Substitutions in a minibinder against a Spirochaetota PAS fold-3 domain

A phenylalanine on one of the target's β-strands offered a broad aromatic face to the binder, with a valine and a glycine nearby and charged side chains around the rim. The target was a PAS fold-3 domain-containing protein from a Spirochaetota bacterium, and the binder a 63-residue design with two helices. All structures and outcomes here came from computation, and none was measured at the bench.

Target sequence: MVKKTHNIKIQVEDRKKPGAPVYASFMDSLSGMVYMCEGSYPWAMKSVSGGCLGLTGYPTSALVEDRKVSFRGLIIPDDKNYVNEKIRFAIKQGSPFEVVYRLRDINGNEKWVLEKGKGVYSVTGELESIEGFVTDEGCGSRKKN

Starting binder: MSIPRVQGDVMFEIVTQFFRFLRENGIDVSDSEKLSEEFEEFLRENAEEFQELYERKLREAQQ

This is the structural model for those sequences.
């Protein structure tokens, strides 16, 4: 409430250019799930954006609050160690990570996804969370081992 | 660079800026509904900047 009021007042300049179909087109081309996950292995999702529905077929409540499905559990078994190693290496280096791997969606179909993320660290250097996004890669190459 | 990878690179820059914005303003998004609302608003408020970023990256990929 208050934040939106402040944003509205601050954003006086504009977007009052005629039409803005360009913005709609750009937003329509963006897809995927924005996430924040726990800093401790197995990096369970703390919250995910609604794009998870199109990506996985599961709603946000199923991936975060319902123990029936975890996002990390959707990763194809052969890709799990590869993904884990990529994330662990990036966390150790304090750098972002990028990994392409396969998910199995709610219908049982495999799809390639791209995940890019980074760790968020406390002042003492402990990993507090990981933040990033996952999107459909279409036709990807696996970078396992 | 393919179009999907340009979109992925732009998306990661946007997401990085988004979470920085959240931290700087003390906004808690541990609730997924809140995360979605905040991200959609963030895109809307910065749409011109992100469109320019996307177009620049796209031009670079096509050269």
């Amino acid at each position: 409430m208050v934040k939106k009021t402040h944003n509205i007042k601050i954003q006086v300049e504009d977007r009052k250019k005629p039409g803005a179909p360009v913005y709609a087109s750009f937003m329509d081309s963006l897809s995927g799930m924005v996430y924040m996950c726990e800093g401790s292995y197995p990096w369970a999702m703390k919250s995910v954006s609604g794009g998870c529905l199109g990506l996985t077929g599961y709603p946000t409540s199923a991936l975060v609050e319902d123990r029936k499905v975890s996002f990390r559990g959707l990763i194809i078994p052969d890709d799990k160690n590869y993904v884990n190693e990529k994330i662990r290496f990036a966390i150790k280096q304090g750098s972002p990570f990028e990994v392409v791997y396969r998910l199995r969606d709610i219908n049982g179909n495999e799809k390639w996804v791209l995940e890019k993320g980074k760790g968020v660290y406390s002042v003492t250097g402990e990993l507090e969370s990981i933040e990033g996004f996952v999107t459909d890669e279409g036709c990807g190459s696996r970078k396992k081992n | 660079m393919s179009i999907p990878r340009v979109q992925g690179d732009v998306m990661f820059e946007i997401v990085t800026q988004f979470f920085r914005f959240l931290r700087e303003n003390g906004i808690d998004v541990s609730d997924s509904e809140k995360l979605s609302e905040e991200f959609e608003e963030f895109l809307r408020e910065n749409a011109e900047e992100f469109q320019e970023l996307y177009e620049r990256k796209l031009r670079e990929a096509q050269q």

Every substitution was in the binder. Each mutant was built on and compared with the reference, the best design up to that point.

1. For the F12L/S30T mutant, predicted binding was on par with the reference, the starting design. Phe12, in the first helix, had lain against target Pro96, Lys116, Gly117 and Phe133; leucine kept only Pro96 and Gly117. Position 30, in the loop, merely grazed the target either way. The pose shifted and binder Phe19 reached target Tyr35, perhaps offsetting the losses. Neither substitution was kept.

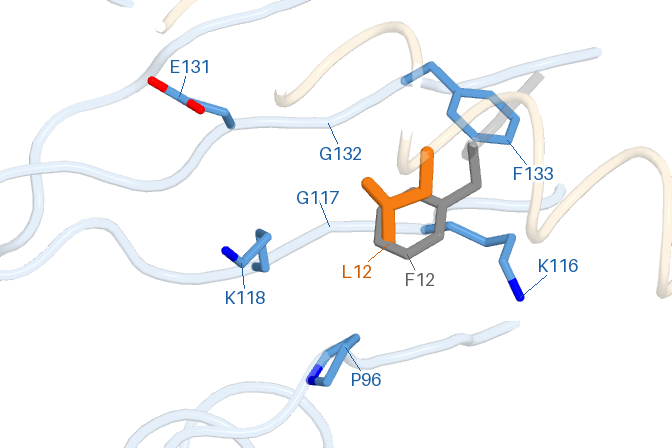
F12L near target Pro96, Lys116, Gly117 and Phe133, with the old side chain gray, the new one orange and target residues blue. The close-ups each come from a single predicted structure, whose polar contacts are dashed; the text follows the consensus of the predictions, so the two can differ.

2. F19L, R23K and F50M together produced far looser predicted binding than the reference. In the first helix, Leu19 lost the hold Phe19 had on target Val34, and Lys23 failed to reproduce arginine's salt bridge with target Glu131. Met50, in the second helix, gained target Met27, but the binder moved and its Phe12 left target Phe133. Losing both nonpolar packing and a charge pair plausibly explained the decline.

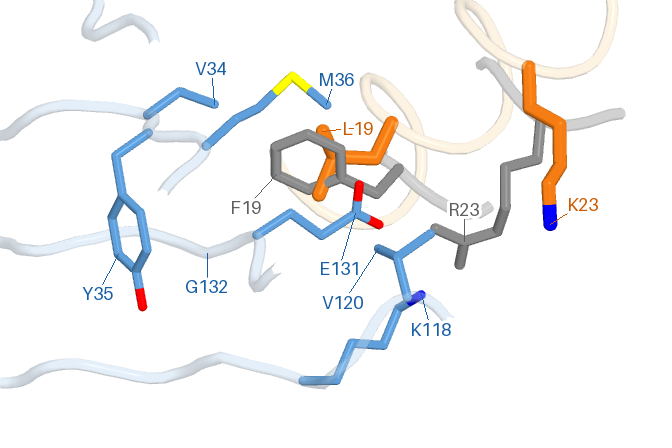
F19L and R23K near target Val34, Lys118 and Glu131.

3. The E41Q/E48K mutant looked like neither a better nor a worse binder than the reference in the prediction. Neither second-helix position made steady contact before or after, which probably explained the indifference to charge.

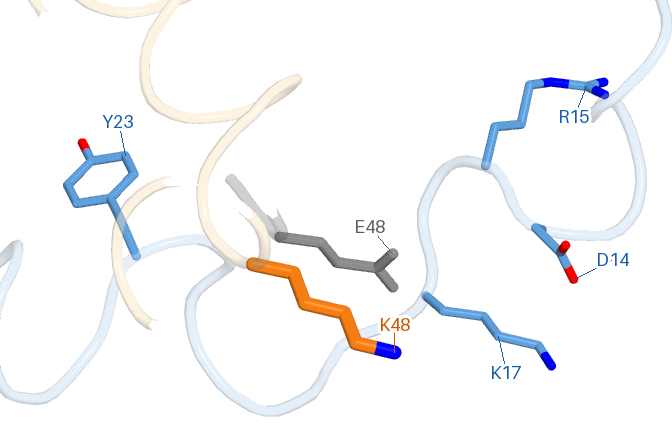
E48K with target Asp14, Arg15, Lys17 and Tyr23.

4. With F12V and E41Q, expected binding was much weaker than the reference's. Val12 touched target Lys116 and Phe133 but lost Pro96 and Gly117, and the pose shifted. Gln41 only brushed target Arg15. Because E41Q had been tolerated in mutant 3, valine was the likelier cause: short and β-branched, it probably could not reach as far as phenylalanine or leucine.

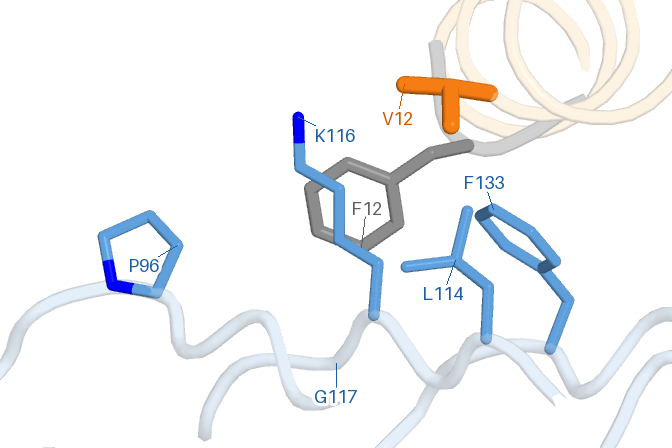
F12V near target Pro96, Lys116, Gly117 and Phe133.

5. R5E and Q7K, both early in the first helix, gave tighter predicted binding than the reference. Glu5 gave up arginine's salt bridge with target Glu137. Gln7 had only skimmed target Ser29, whereas Lys7 packed against target Phe26, as lysine's long hydrocarbon stem allows. Binder Phe12 also gained target Lys118. The added packing may have outweighed the lost bridge, though the substitutions were not separated. This mutant became the reference.

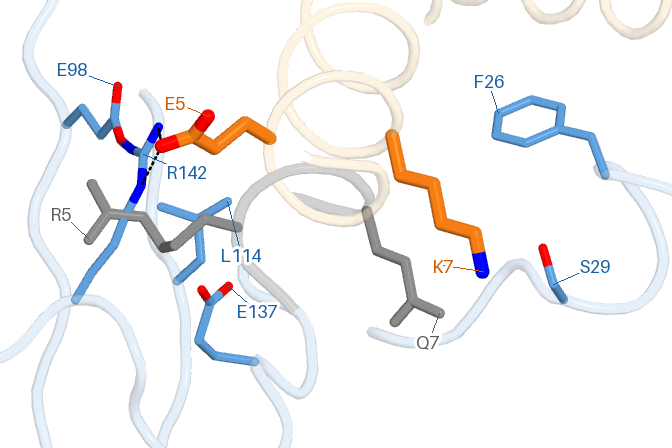
Q7K and R5E with target Phe26, Ser29 and Glu137.

6. The V15I/F19N/Q51M mutant was modelled as a far worse binder than the reference. Ile15 retained valine's contacts with target Val34, Gly132 and Phe133. Asn19 hydrogen-bonded to target Glu131 but lost Val34. In the second helix, Met51 packed on target Val22 and Phe26 but could not replace glutamine's hydrogen bond to the Phe26 backbone. The pose shifted. As in mutant 2, the ring at position 19 was gone, making its loss one suspect.

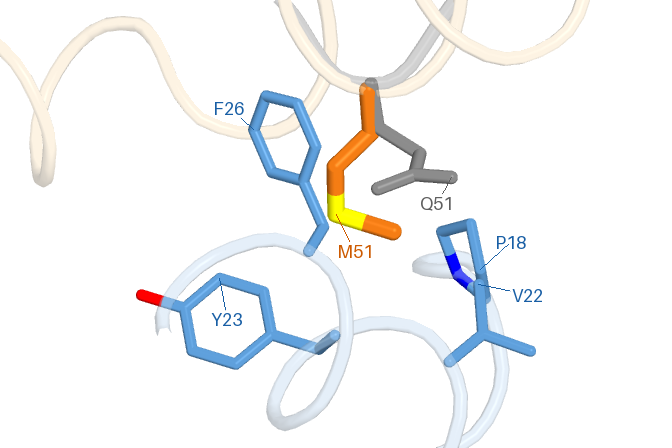
Q51M near target Val22, Tyr23 and Phe26, with the old binder laid onto the new pose.

7. For F50R with Q51N, the computed expectation was weaker binding than the reference's. Phe50 had rested on target Met27; arginine only grazed target Tyr23. Asparagine, a carbon shorter than glutamine, lost both the packing and the backbone hydrogen bond at target Phe26. New contacts elsewhere, including binder Met11 on target Met27, apparently did not compensate.

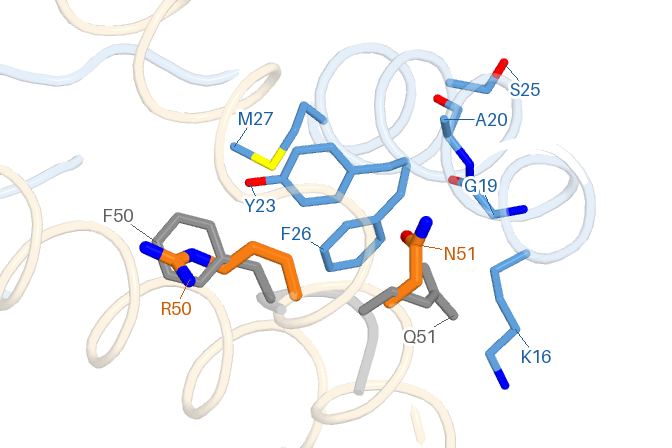
Q51N and F50R near target Tyr23, Phe26 and Met27.

8. F12L, V15H and Q51L produced much looser modelled binding than the reference. In a shifted pose, Leu12 held only target Pro96 and Lys116. His15 hydrogen-bonded to the target Gly132 backbone but abandoned Val34, while Leu51 stayed on target Phe26 without glutamine's hydrogen bond. A bulky, polar histidine may have fitted poorly where valine had sat, although no single substitution could be blamed.

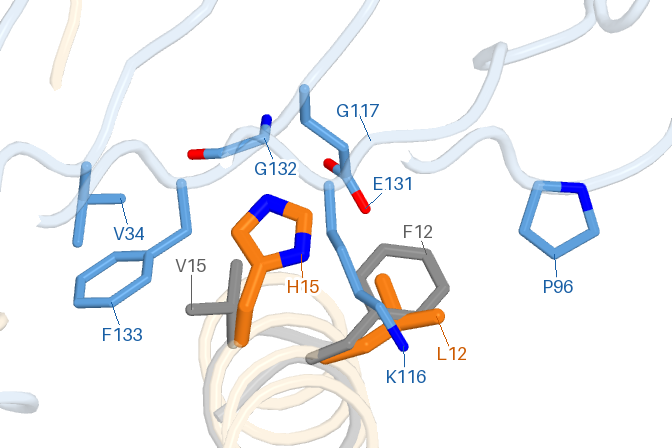
F12L and V15H near target Val34, Pro96, Lys116, Gly132 and Phe133.

9. The K7P/L43A mutant looked far worse than the reference in predicted binding. Pro7 lost lysine's contact with target Phe26, while Ala43, in the second helix, still touched target Met27 with a much smaller side chain. The pose moved, separating binder Val10 from target Phe26 and binder Met11 from target Leu30. Proline lacks a backbone NH and may have distorted the first helix; alanine may have left a gap.

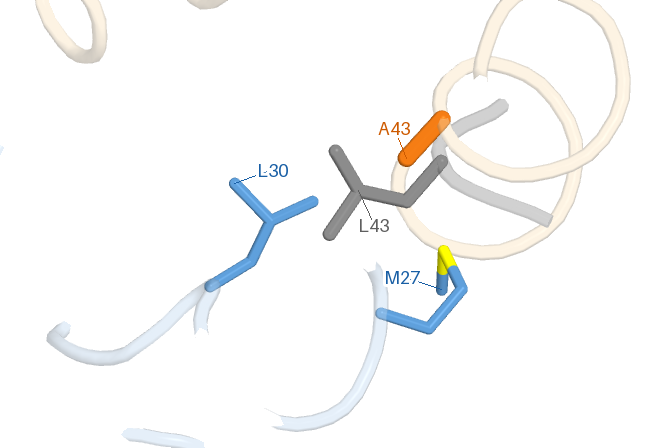
L43A beside target Met27 and Leu30.

10. For the L35N/E41S mutant, binding was expected to be weaker than the reference's. Leu35, in the second helix, had covered target Val34, Ser47, Val48 and Ser49. Asparagine hydrogen-bonded to Ser47 and retained Val48 and Ser49, but lost Val34. Position 41 remained out of contact, so the likelier cost was a polar amide in a partly nonpolar seat.

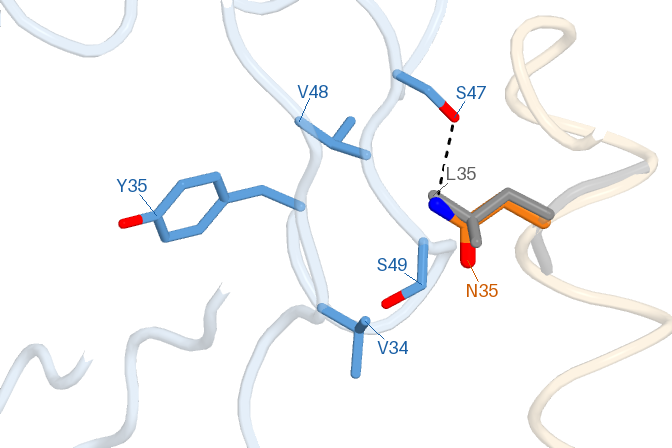
L35N near target Val34, Ser47, Val48 and Ser49.

11. V15A with A47P gave far looser predicted binding than the reference. Alanine kept target Phe133 but no longer reached Val34 or Gly132, and binder Phe12 lost target Lys118. Pro47 gained target Tyr23, yet sat within the second helix. A cavity at position 15, a kinked helix, or both could have been responsible.

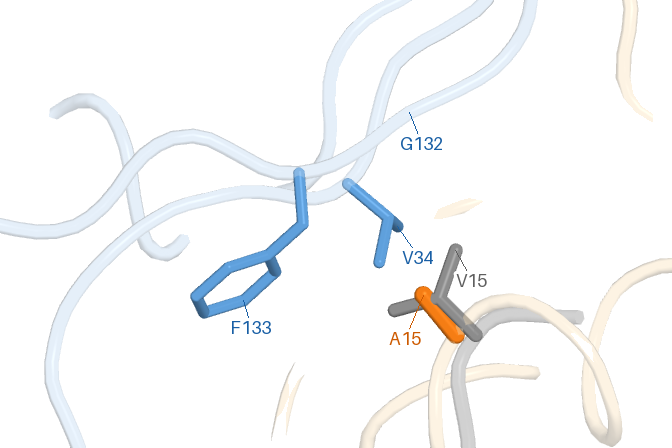
V15A beside target Val34, Gly132 and Phe133.

12. The M11Q/V29A/Y54F mutant was predicted to be a better binder than the reference. Gln11, in the first helix, preserved methionine's packing on target Leu30 and Phe133 and added a hydrogen bond to the target Ser31 backbone. Ala29, in the loop, kept its backbone hydrogen bond to target Ser47, and Phe54, in the second helix, stayed on target Phe26. As the pose shifted, binder Lys7 hydrogen-bonded to the target Ser29 backbone, while binder Phe18 left target Val34. Adding hydrogen bonds while retaining most packing was a plausible benefit, though credit could not be divided. All three substitutions entered the new reference.

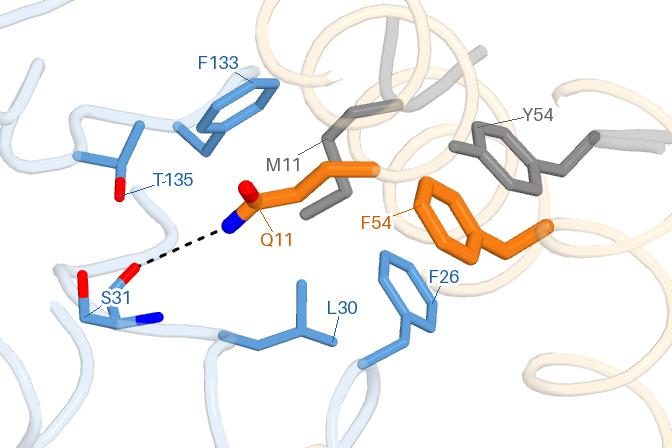
M11Q and Y54F with target Phe26, Leu30, Ser31 and Phe133.

13. With G8S and F12L, expected binding was weaker than the reference's. Gly8, in the first helix, had scarcely met the target; serine hydrogen-bonded to target Lys116. Leu12 lost target Lys118 and Phe133, and the shifted pose pulled binder Gln51 off target Phe26. F12L had been tolerated in mutant 1, so the cost may have depended on the combination.

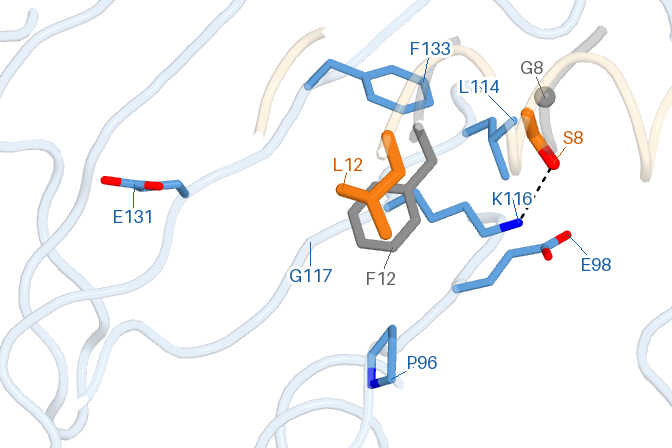
F12L and G8S near target Pro96, Lys116, Gly117 and Phe133.

14. M1Q and E45D produced predicted binding equivalent to the reference's. Neither the N-terminal residue nor position 45, in the second helix, engaged the target steadily in either form.

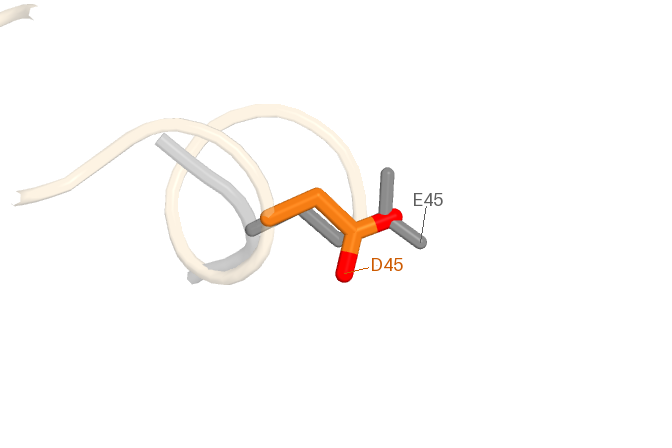
E45D, with no target residue close enough to be drawn.

15. The G8S/S36N mutant looked no better or worse than the reference in modelled binding. Ser8 again hydrogen-bonded to target Lys116. Asn36, in the second helix, kept serine's bond to the target Gly50 backbone and added packing on Ser49. The pose shifted, with binder Phe18 regaining target Val34 as binder Leu35 lost Val34 and Ser49. Gains and losses seemed to cancel, and neither substitution was kept.

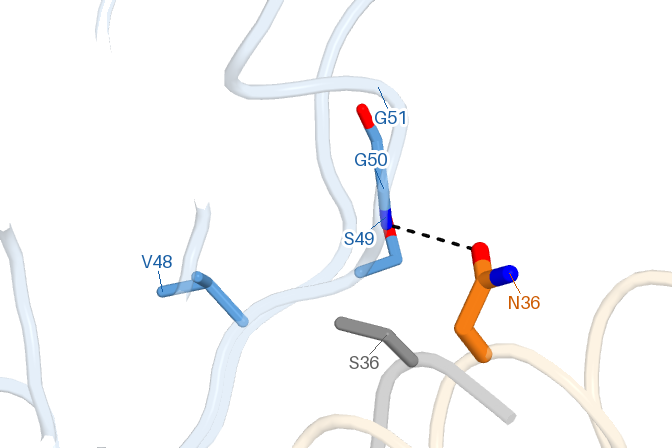
S36N near target Val48, Ser49 and Gly50.

16. For the F12L/S30T/F39Y mutant, predicted binding matched the reference's. Leu12 retained only target Lys116 and Gly117, Thr30 stayed peripheral, and Tyr39, in the second helix, packed on target Val34 as phenylalanine had. In the shifted pose, binder Phe19 gained target Tyr35 and binder Ala29 gained target Met36, while binder Leu35 lost target Val34. The contacts did not fully explain why leucine was tolerated here. The reference stood.

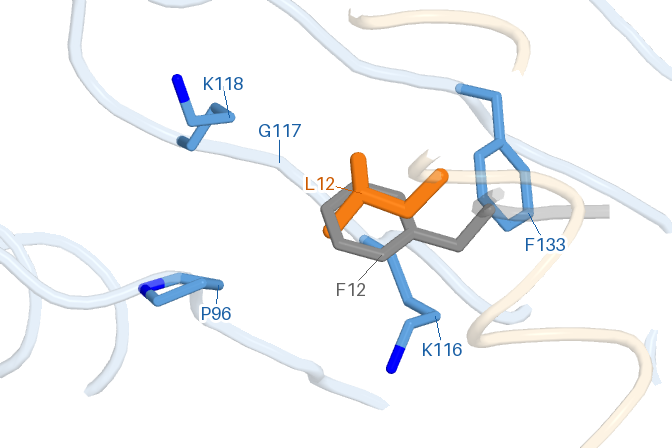
F12L near target Pro96, Lys116, Gly117, Lys118 and Phe133.

17. T16L and S30T gave computed binding equivalent to the reference's. Leu16, in the first helix, packed on target Lys118, which threonine had only brushed, but binder Phe12 lost that same contact, suggesting a simple exchange. Thr30 again only skimmed the target. Neither was carried forward.

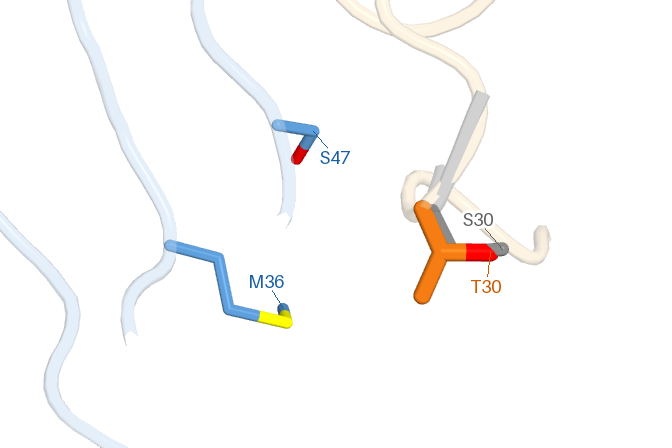
S30T beside target Met36 and Ser47.

The best design overall was mutant 12, carrying R5E, Q7K, M11Q, V29A and Y54F. Its interface was confidently modelled, and it was predicted to bind better than the starting design.

Final binder: MSIPEVKGDVQFEIVTQFFRFLRENGIDASDSEKLSEEFEEFLRENAEEFQELFERKLREAQQ

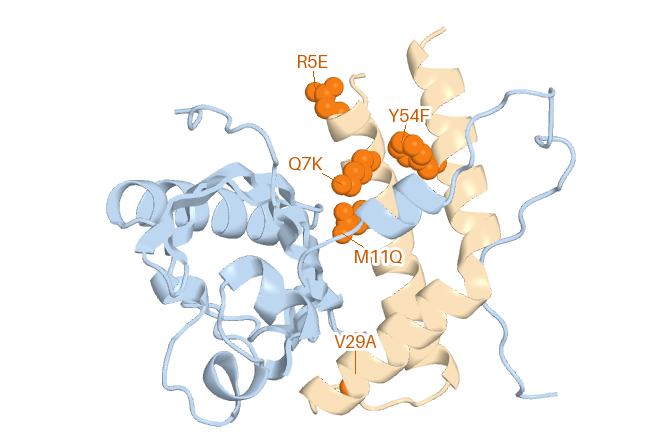
The final complex, with the target pale blue, the binder pale orange and side chains that differ from the start shown as orange spheres.

The predictions favored nonpolar coverage of the target's strands around Phe133 and Val34. On the binder, that meant phenylalanine at position 12 (leucine was sometimes tolerated), a compact valine at 15, a ring at 19, leucine at 35 and an aromatic at 39. The target's helical Phe26 and Met27 were covered by binder Val10, Ile14, Leu43, Phe50 and Phe54. Long polar side chains that both packed and hydrogen-bonded to the target backbone suited positions 7, 11 and 51. Binder Asp9 and Arg23 supplied salt bridges to target Lys116 and Glu131, while binder positions 1, 30, 41, 45 and 48 appeared permissive.

Most of these preferences were inferred from combined substitutions. With that limit, the predictions argued against prolines within the helices, valine at position 12, shrinking positions 15, 19 or 43, removing the Phe50 and Gln51 contacts together, and trading packing on target Val34 for a hydrogen bond.